# Antibody side chains against ribosomal protein eL20

The target is large ribosomal subunit protein eL20: MQAYRVLGSFPNGKNIQEFTMDVVASDEADARHRVESNFGSRHRVSRRFVNIASIEVIDPSDSKEPKVISAFRGDTSPSAAVATESSAASEEE

The starting binder is an antibody Fv: VH: QVQLVQSGAEVKKPGSSVKVSCKASGGTSSNYAISWVRQAPGQGLEYLGEVIMSFGYPNYNKKFKGRVTITADKSTSTAYMELSSLRSEDTAVYYCARRTGYRYYGTRSFEYWGQGTMVTVSS VL: DVVMTQSPLSLPVTLGQPASISCRSSQSRFKNLLKSFLNWFQQRPGQSPRRLIYKASTRASGVPDRFSGSGSGTDFTLKISRVEAEDVGVYYCMQSLMKPYTFGQGTKLEIK

A model of the two together, with the target as the first chain:
């Protein structure tokens, strides 16, 4: 599981609105799915209308999103990320 | 403040590999990535990929499909870029650059650059 | 991949005169996001690139105020109000919205 920062846009009424959303996900596809599902429940936007421009792994300590903070709470600064096997994500490639 | 110091120039034969180091010193402790950019003689700049220094997560430009490996040693604040199966067209200056982290909204900007490492591939 | 197209590619300028370099992105779908990820770099002869502008218009620390950036959507401009001898070099725009991050071809500024 890694923290992902997702940037994109969606229709909100008459306008196209930009968004930034941080999510916890197992991979990029999972991150995309979680973001699209969030818009379905929060904004009544079908997943096909959520336009994603970028999905990038971030260090969890760079996020203000409560779900990210909660998921990585108990991690110390950089050394905890190494100790939790989250570094295995860099080895999957 | 922030300084990126790269390893020295290298002369390599086709088919071999090269590994360039980039040591970051000074500056704040905020999270960042080390990106790698190359420049062939008389040519423009080309992004190779990066590594998030805090936990060694890499991302690669797919144009280099499995030939590039980028790693991090957080304890020494050093990133490494290895390019394998070298060809003459890989002759270039290889730069490392510190890319801003994702704190708050991030700008993904190359705020500091290393001095460059000349890699010459010739038979 | 997002293509960044600079114009002109060669820019001879008289000392003390203004210079203008344009950069256009092939990324139109997310053009409202691009401004925040638009960068300008200067590379003097024999040197590493140096950041001039980020977020399309914010000068980096230590960059003289004769350099300014502007633009939105897919079209961006770097301006030098009064060119000095030390401004000789190649100027690159770069987008960092989408990976791989991509640079323009470069604009070579020379004193004529």
């Amino acid at each position: 599981m890694q923290a992902y920062r997702v940037l994109g846009s969606f229709p909100n009424g008459k306008n196209i609105q930009e968004f930034t959303m941080d999510v916890v996900a197992s991979d990029e596809a999972d991150a995309r799915h979680r973001v699209e599902s969030n818009f379905g429940s929060r904004h009544r936007v079908s997943r096909r209308f959520v336009n994603i421009a970028s999905i990038e792994v971030i260090d969890p300590s760079d996020s203000k999103e409560p779900k990210v903070i909660s998921a990585f709470r108990g991690d110390t600064s950089p050394s905890a990320a190494v100790a939790t096997e989250s570094s295995a994500a860099s080895e999957e490639e | 403040q922030v300084q990126l110091v790269q390893s020295g120039a290298e002369v390599k034969k086709p088919g071999s590999s090269v590994k360039v180091s980039c040591k970051a010193s000074g500056g704040t402790s905020s999270n960042y990535a080390i990106s790698w950019v190359r420049q062939a003689p008389g040519q423009g700049l080309e992004y190779l990929g990066e590594v998030i220094m805090s936990f060694g997560y890499p991302n690669y430009n797919k144009k280099f499909k499995g030939r590039v490996t980028i790693t991090a040693d957080k304890s020494t604040s050093t990133a490494y870029m290895e390019l394998s199966s070298l060809r003459s067209e890989d002759t270039a200056v290889y730069y490392c650059a510190r890319r801003t982290g994702y704190r708050y909204y991030g700008t993904r900007s190359f705020e500091y650059w290393g001095q460059g490492t000349m890699v010459t591939v010739s038979s | 991949d997002v293509v960044m197209t600079q114009s002109p590619l060669s820019l001879p300028v008289t000392l003390g005169q203004p210079a203008s370099i344009s950069c256009r992105s092939s990324q139109s779908r997310f053009k409202n996001l691009l401004k925040s990820f638009l960068n300008w770099f200067q590379q003097r002869p024999g040197q590493s690139p140096r950041r001039l502008i980020y977020k399309a218009s914010t000068r980096a620390s230590g960059v003289p105020d004769r350099f300014s950036g502007s633009g939105s959507g897919t079209d961006f401009t770097l301006k030098i109000s009064r060119v000095e001898a030390e401004d000789v070099g190649v100027y690159y725009c770069m987008q960092s919205l989408m990976k791989p991050y991509t640079f323009g071809q470069g604009t070579k500024l020379e004193i004529k």

Binder residues carry HC (heavy chain) or LC (light chain), and unprefixed residues belong to the target. Numbering is sequential along each chain. All structures and effects on binding are a prediction model's plausible estimates, not measurements.

The site spans several strands and a loop running from Ile58 to Lys64. The HC covers that loop, Val57 and Arg5. The LC lies over Leu7, Gly8, Glu18 and the stretch from Asn51 to Ala53. Both chains converge on acidic Glu56. Each trial mutates the incumbent, the best design so far.

## The loop around Asp62

Trial 1, HC p.Tyr102Ser + HC p.Gly106Asp, gives a predicted gain in affinity. Like the tyrosine, HC Ser102 touches Ile58 and makes a backbone hydrogen bond to Arg5, but its bond to Asp62 now involves a side chain. A short hydroxyl plausibly suits this acidic loop. HC Asp106 finds no stable partner, and the binder shifts, bringing LC Leu97 against Ala53. Neither mutation can be credited alone, and both carry forward.

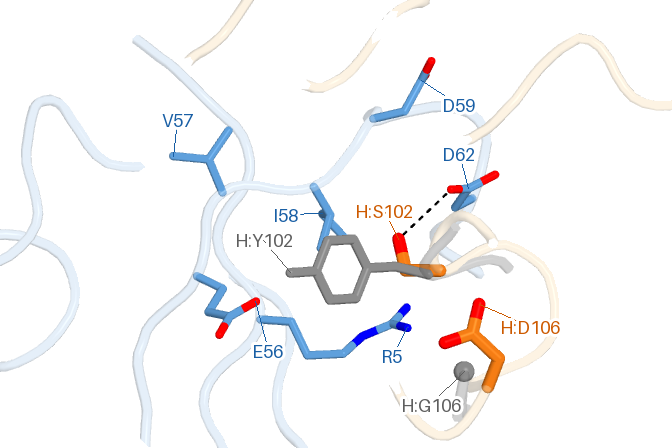
HC p.Tyr102Ser + HC p.Gly106Asp near Arg5, Ile58 and Asp62, with old side chains gray, new ones orange and target residues blue. Each close-up shows one of several predicted models, with close polar atoms joined by dashes; the discussion ignores those that don't recur across predictions.

In trial 2, HC p.Asn31Ser, modelled engagement of the target intensifies. Serine keeps the asparagine's hydrogen bond to Asp62 and also rests against Asp59 as the pose adjusts. The shorter side chain may let the loop sit more snugly. This variant becomes the incumbent.

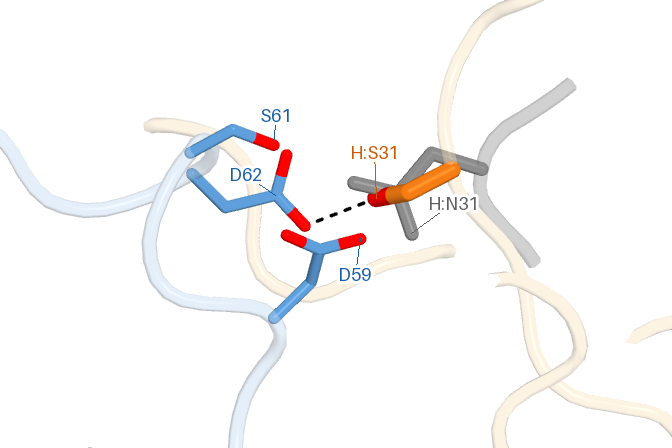
HC p.Asn31Ser beside Asp59, Ser61 and Asp62.

Trial 3, HC p.Gly101Glu, probably lowers affinity, according to the model. Glycine only grazes Asp62, glutamate finds no lasting contact, and HC Ser102 loses its backbone bond to Arg5. A carboxylate may be unwelcome near this acidic loop, or the backbone may need glycine's flexibility. Glycine stays.

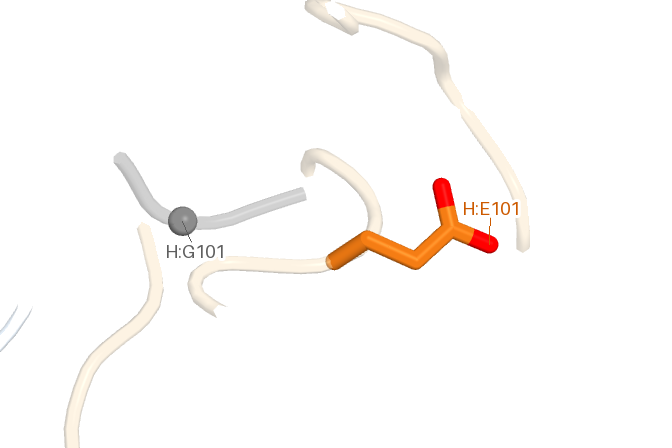
HC p.Gly101Glu, with the old binder laid onto the new pose and no target residue near enough to draw.

In trial 4, HC p.Ser31Asn + HC p.Tyr104Ser, predicted recognition is poorer than the incumbent's. HC Asn31 bonds to Ser61 and Asp62 but gives up Asp59, while HC Ser104 loses the ring's contact with Lys64. Trial 2 already favors serine at HC position 31, so the cost of removing the tyrosine is unclear here. Neither is kept.

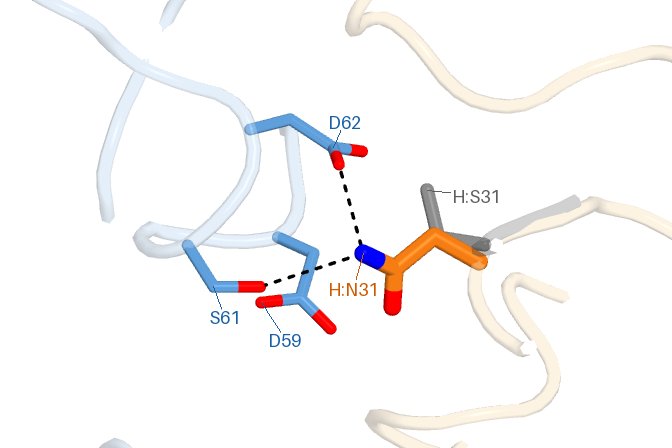
HC p.Ser31Asn with Asp59, Ser61 and Asp62.

## The strand glutamates, Glu18 and Glu56

Trial 5, HC p.Tyr104Ser + LC p.Asn32His, reads as a probable loss in computed affinity. Histidine gains packing and a hydrogen bond at Ser9 but drops the backbone bond to Glu18. The Lys64 packing disappears again, suggesting that a ring lying along the lysine is useful, though the mutations are not separated. Both are discarded.

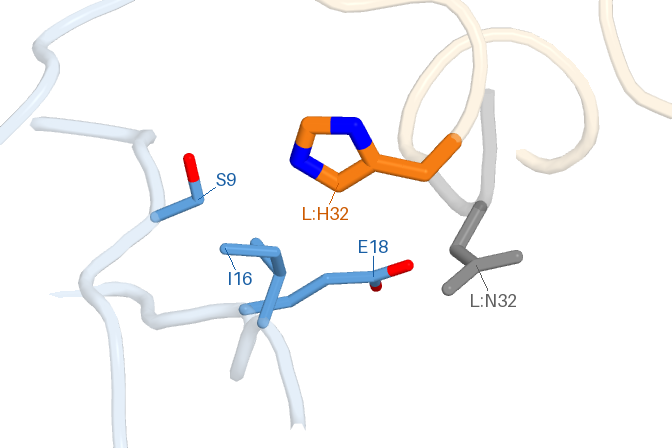
LC p.Asn32His among Ser9, Ile16 and Glu18.

In trial 6, HC p.Arg99Lys + LC p.Tyr101Phe, the binder is predicted to perform like the incumbent. Lysine forms a salt bridge with Glu56, which the arginine only brushes, while phenylalanine lacks the hydroxyl that bonds to the same carboxylate. The two effects may cancel. The incumbent stands.

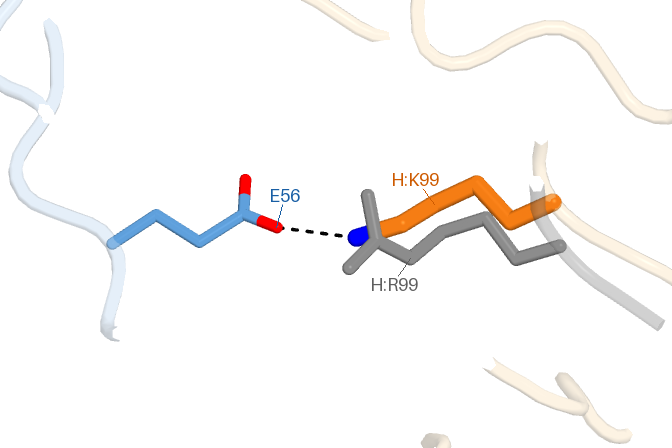
HC p.Arg99Lys next to Glu56.

Trial 7, LC p.Leu33Ser, gives a large predicted loss in affinity. Serine keeps the backbone bond to Glu18 and even adds another hydrogen bond to it, but leucine's packing against Gly8 and Glu18 is gone. A glycine leaves a hollow on a strand's surface, and filling it with hydrocarbon apparently matters more than an extra polar contact. Leucine remains.

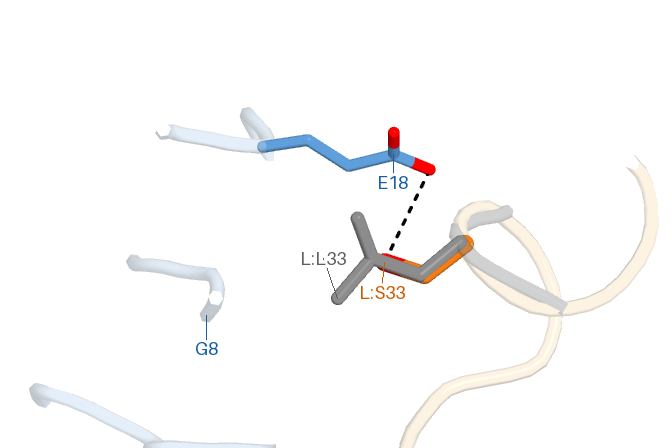
LC p.Leu33Ser by Gly8 and Glu18.

## The stretch from Asn51 to Asp59

In trial 8, HC p.Ser102Ile, modelled engagement wanes sharply. Isoleucine lies against Ile58 and Asp59 but makes none of serine's hydrogen bonds to Arg5 and Asp62. Size alone is an unlikely cause, since the larger tyrosine supports backbone bonds to both. Branching close to the backbone, together with the missing hydroxyl, is a likelier one. Serine is retained.

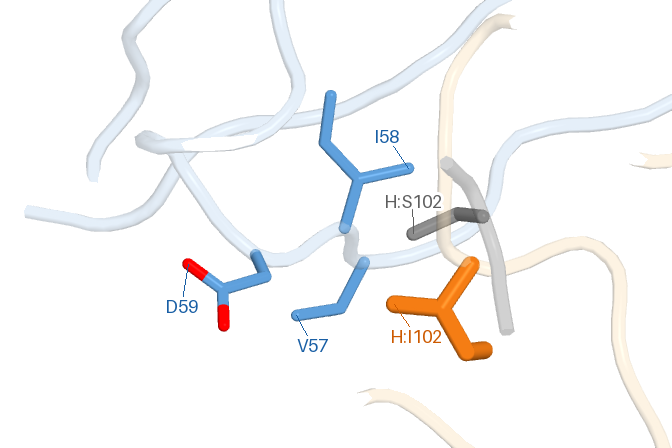
HC p.Ser102Ile with Val57, Ile58 and Asp59.

Per the model, trial 9, HC p.Ile52Val + LC p.Phe30His, probably lowers affinity. Valine, one carbon shorter, loses Ile58 and scarcely reaches Val57. Histidine keeps Asn51 and Ala53 but loses the phenylalanine's contacts with Ser9 and Ile52 of the target. Thinner packing on either chain could be responsible, and neither mutation is kept.

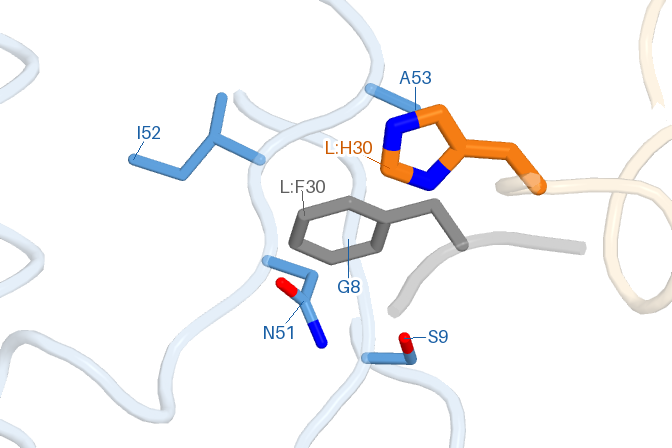
LC p.Phe30His near the target's Ser9, Asn51, Ile52 and Ala53.

In trial 10, LC p.Leu33Gln + LC p.Leu97Val, predicted recognition is far poorer than the incumbent's. The binder adopts a different pose. Glutamine leaves Gly8 and Glu18 and merely skims Gln2 and Tyr4, while valine loses the Ala53 packing and the backbone bond to Ser54. This fits the anchoring role suggested for LC Leu33, though both leucines may matter. Both stay.

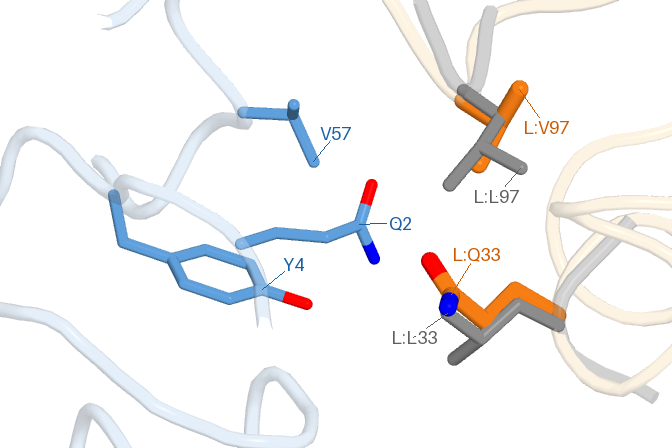
LC p.Leu33Gln + LC p.Leu97Val with Gln2, Tyr4 and Val57.

## The flanks at Glu18 and Val57

Trial 11, HC p.Pro58Ala + LC p.Asn32Leu, reads as a probable gain in computed affinity. LC Leu32 preserves the packing and backbone bond at Glu18, and neighboring LC Leu33 now reaches Leu7. HC position 58 has no persistent target contact either way, so any effect there is presumably indirect. HC Ser102 loses its backbone bond to Arg5, which therefore seems dispensable here. Both mutations carry forward.

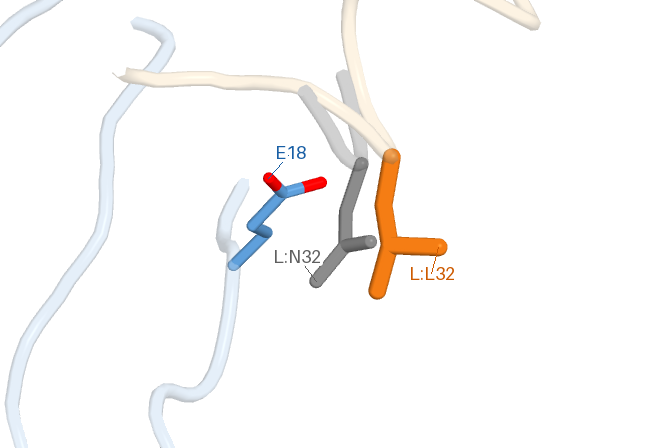
LC p.Asn32Leu beside Glu18.

In trial 12, HC p.Phe55Leu + HC p.Thr100Asp, the binder is predicted to outperform the incumbent. Leucine only grazes Val57, Ile58 and Asp59, where the phenylalanine packs, and neither residue at HC position 100 holds the target. The pose shifts, and the backbone bond from HC Ser102 to Arg5 returns. The mutated residues' own contacts do not explain the gain. This variant becomes the incumbent.

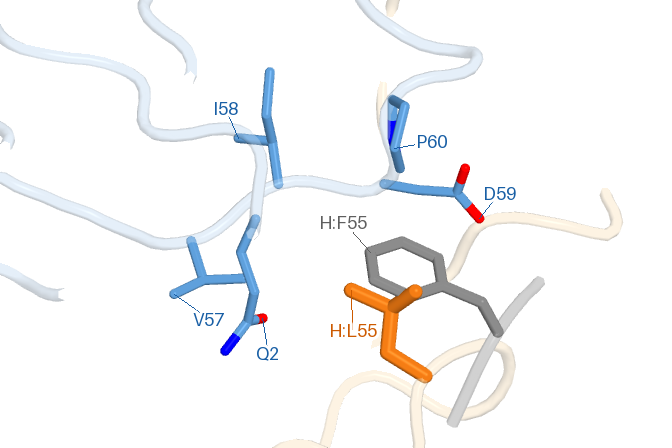
HC p.Phe55Leu near Gln2 and Val57 through Pro60.

## The strand face at Glu56 and Ala53

Trial 13, HC p.Ser31Gly + HC p.Arg108Glu, gives a large predicted loss in affinity. HC Arg108 bonds to Ser54 and forms a salt bridge with Glu56. Glutamate does neither, and the bridge that HC Arg99 makes to Glu56 in the incumbent also breaks. Charge repulsion is a likely cause, although glycine also gives up the hydrogen bond to Asp62. The pair is dropped.

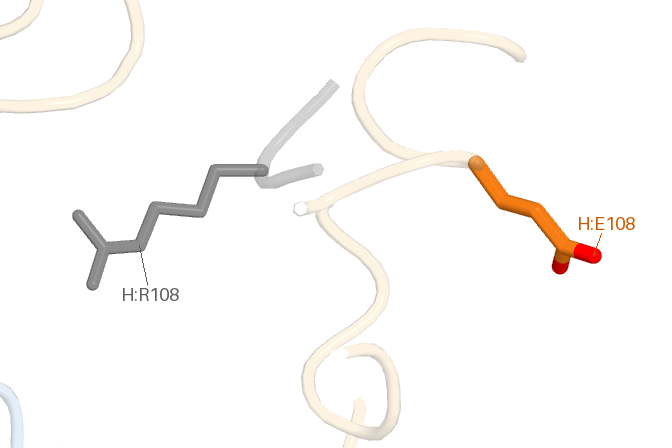
HC p.Arg108Glu, with the old binder laid onto the new pose and no target residue within drawing range.

In trial 14, HC p.Tyr104Asn + LC p.Phe30Ile, modelled engagement wanes. Asparagine loses Lys64, and isoleucine reduces a broad contact from Asn51 to Ala53 to a light touch on Ala53. LC Leu33 also loses Leu7 and its backbone bond to Glu18. Either aromatic ring may supply reach that its replacement lacks. The incumbent holds.

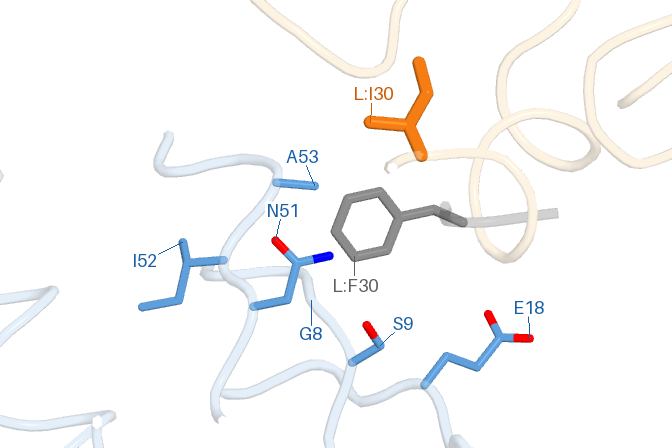
LC p.Phe30Ile with Gly8, Glu18 and Asn51 through Ala53.

Trial 15, LC p.Phe30Leu + LC p.Tyr101Phe, probably lowers affinity in the model. Leucine keeps Asn51 and Ala53 but misses the target's Ile52, and LC Leu33 loosens as in trial 14. LC Phe101 cannot hydrogen bond to Glu56 and, unlike in trial 6, no new lysine accompanies it. Either mutation could contribute, and neither is adopted.

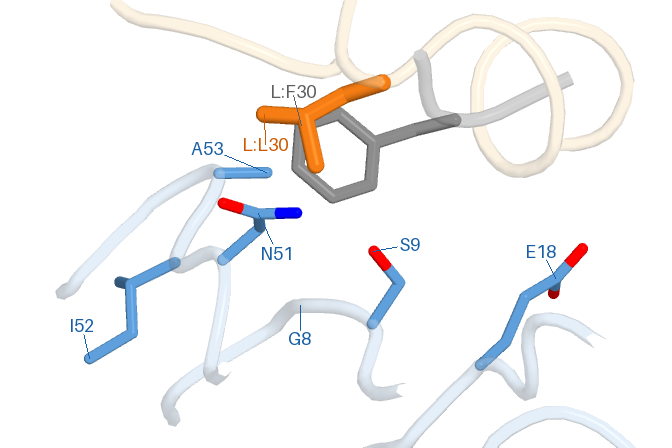
LC p.Phe30Leu with Gly8, Glu18 and Asn51 through Ala53.

## The whole interface

The best design is the incumbent from trial 12: VH: QVQLVQSGAEVKKPGSSVKVSCKASGGTSSSYAISWVRQAPGQGLEYLGEVIMSLGYANYNKKFKGRVTITADKSTSTAYMELSSLRSEDTAVYYCARRDGSRYYDTRSFEYWGQGTMVTVSS VL: DVVMTQSPLSLPVTLGQPASISCRSSQSRFKLLLKSFLNWFQQRPGQSPRRLIYKASTRASGVPDRFSGSGSGTDFTLKISRVEAEDVGVYYCMQSLMKPYTFGQGTKLEIK

It carries HC p.Asn31Ser + HC p.Phe55Leu + HC p.Pro58Ala + HC p.Thr100Asp + HC p.Tyr102Ser + HC p.Gly106Asp + LC p.Asn32Leu. It is predicted to bind far better than the start, with a confidently modelled interface in which HC Asp106 now forms a salt bridge with Arg5.

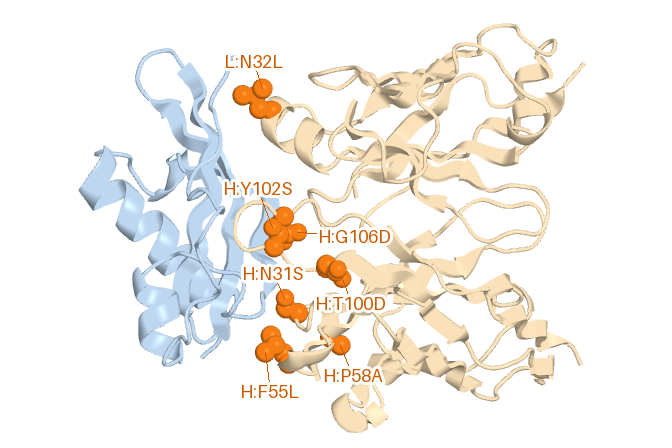
The final complex, with the target pale blue, the binder pale orange and side chains that differ from the start as orange spheres.

On the strands, the predictions favor hydrophobic cover: LC Leu33 over Leu7, Gly8 and Glu18 and, on evidence from paired mutations, LC Phe30 across Asn51 to Ala53, LC Leu97 at Ala53 and HC Ile52 at Val57. Around Glu56 they favor positive charges and hydrogen bond donors, supplied by HC Arg99, HC Arg108, LC Lys99 and LC Tyr101. At the acidic loop they favor small polar serines at HC positions 31 and 102, glycine at HC position 101 and probably an aromatic ring at HC position 104 against Lys64.

They weigh most heavily against a polar residue at LC position 33, isoleucine at HC position 102 and, with less certain attribution, an acid in place of HC Arg108.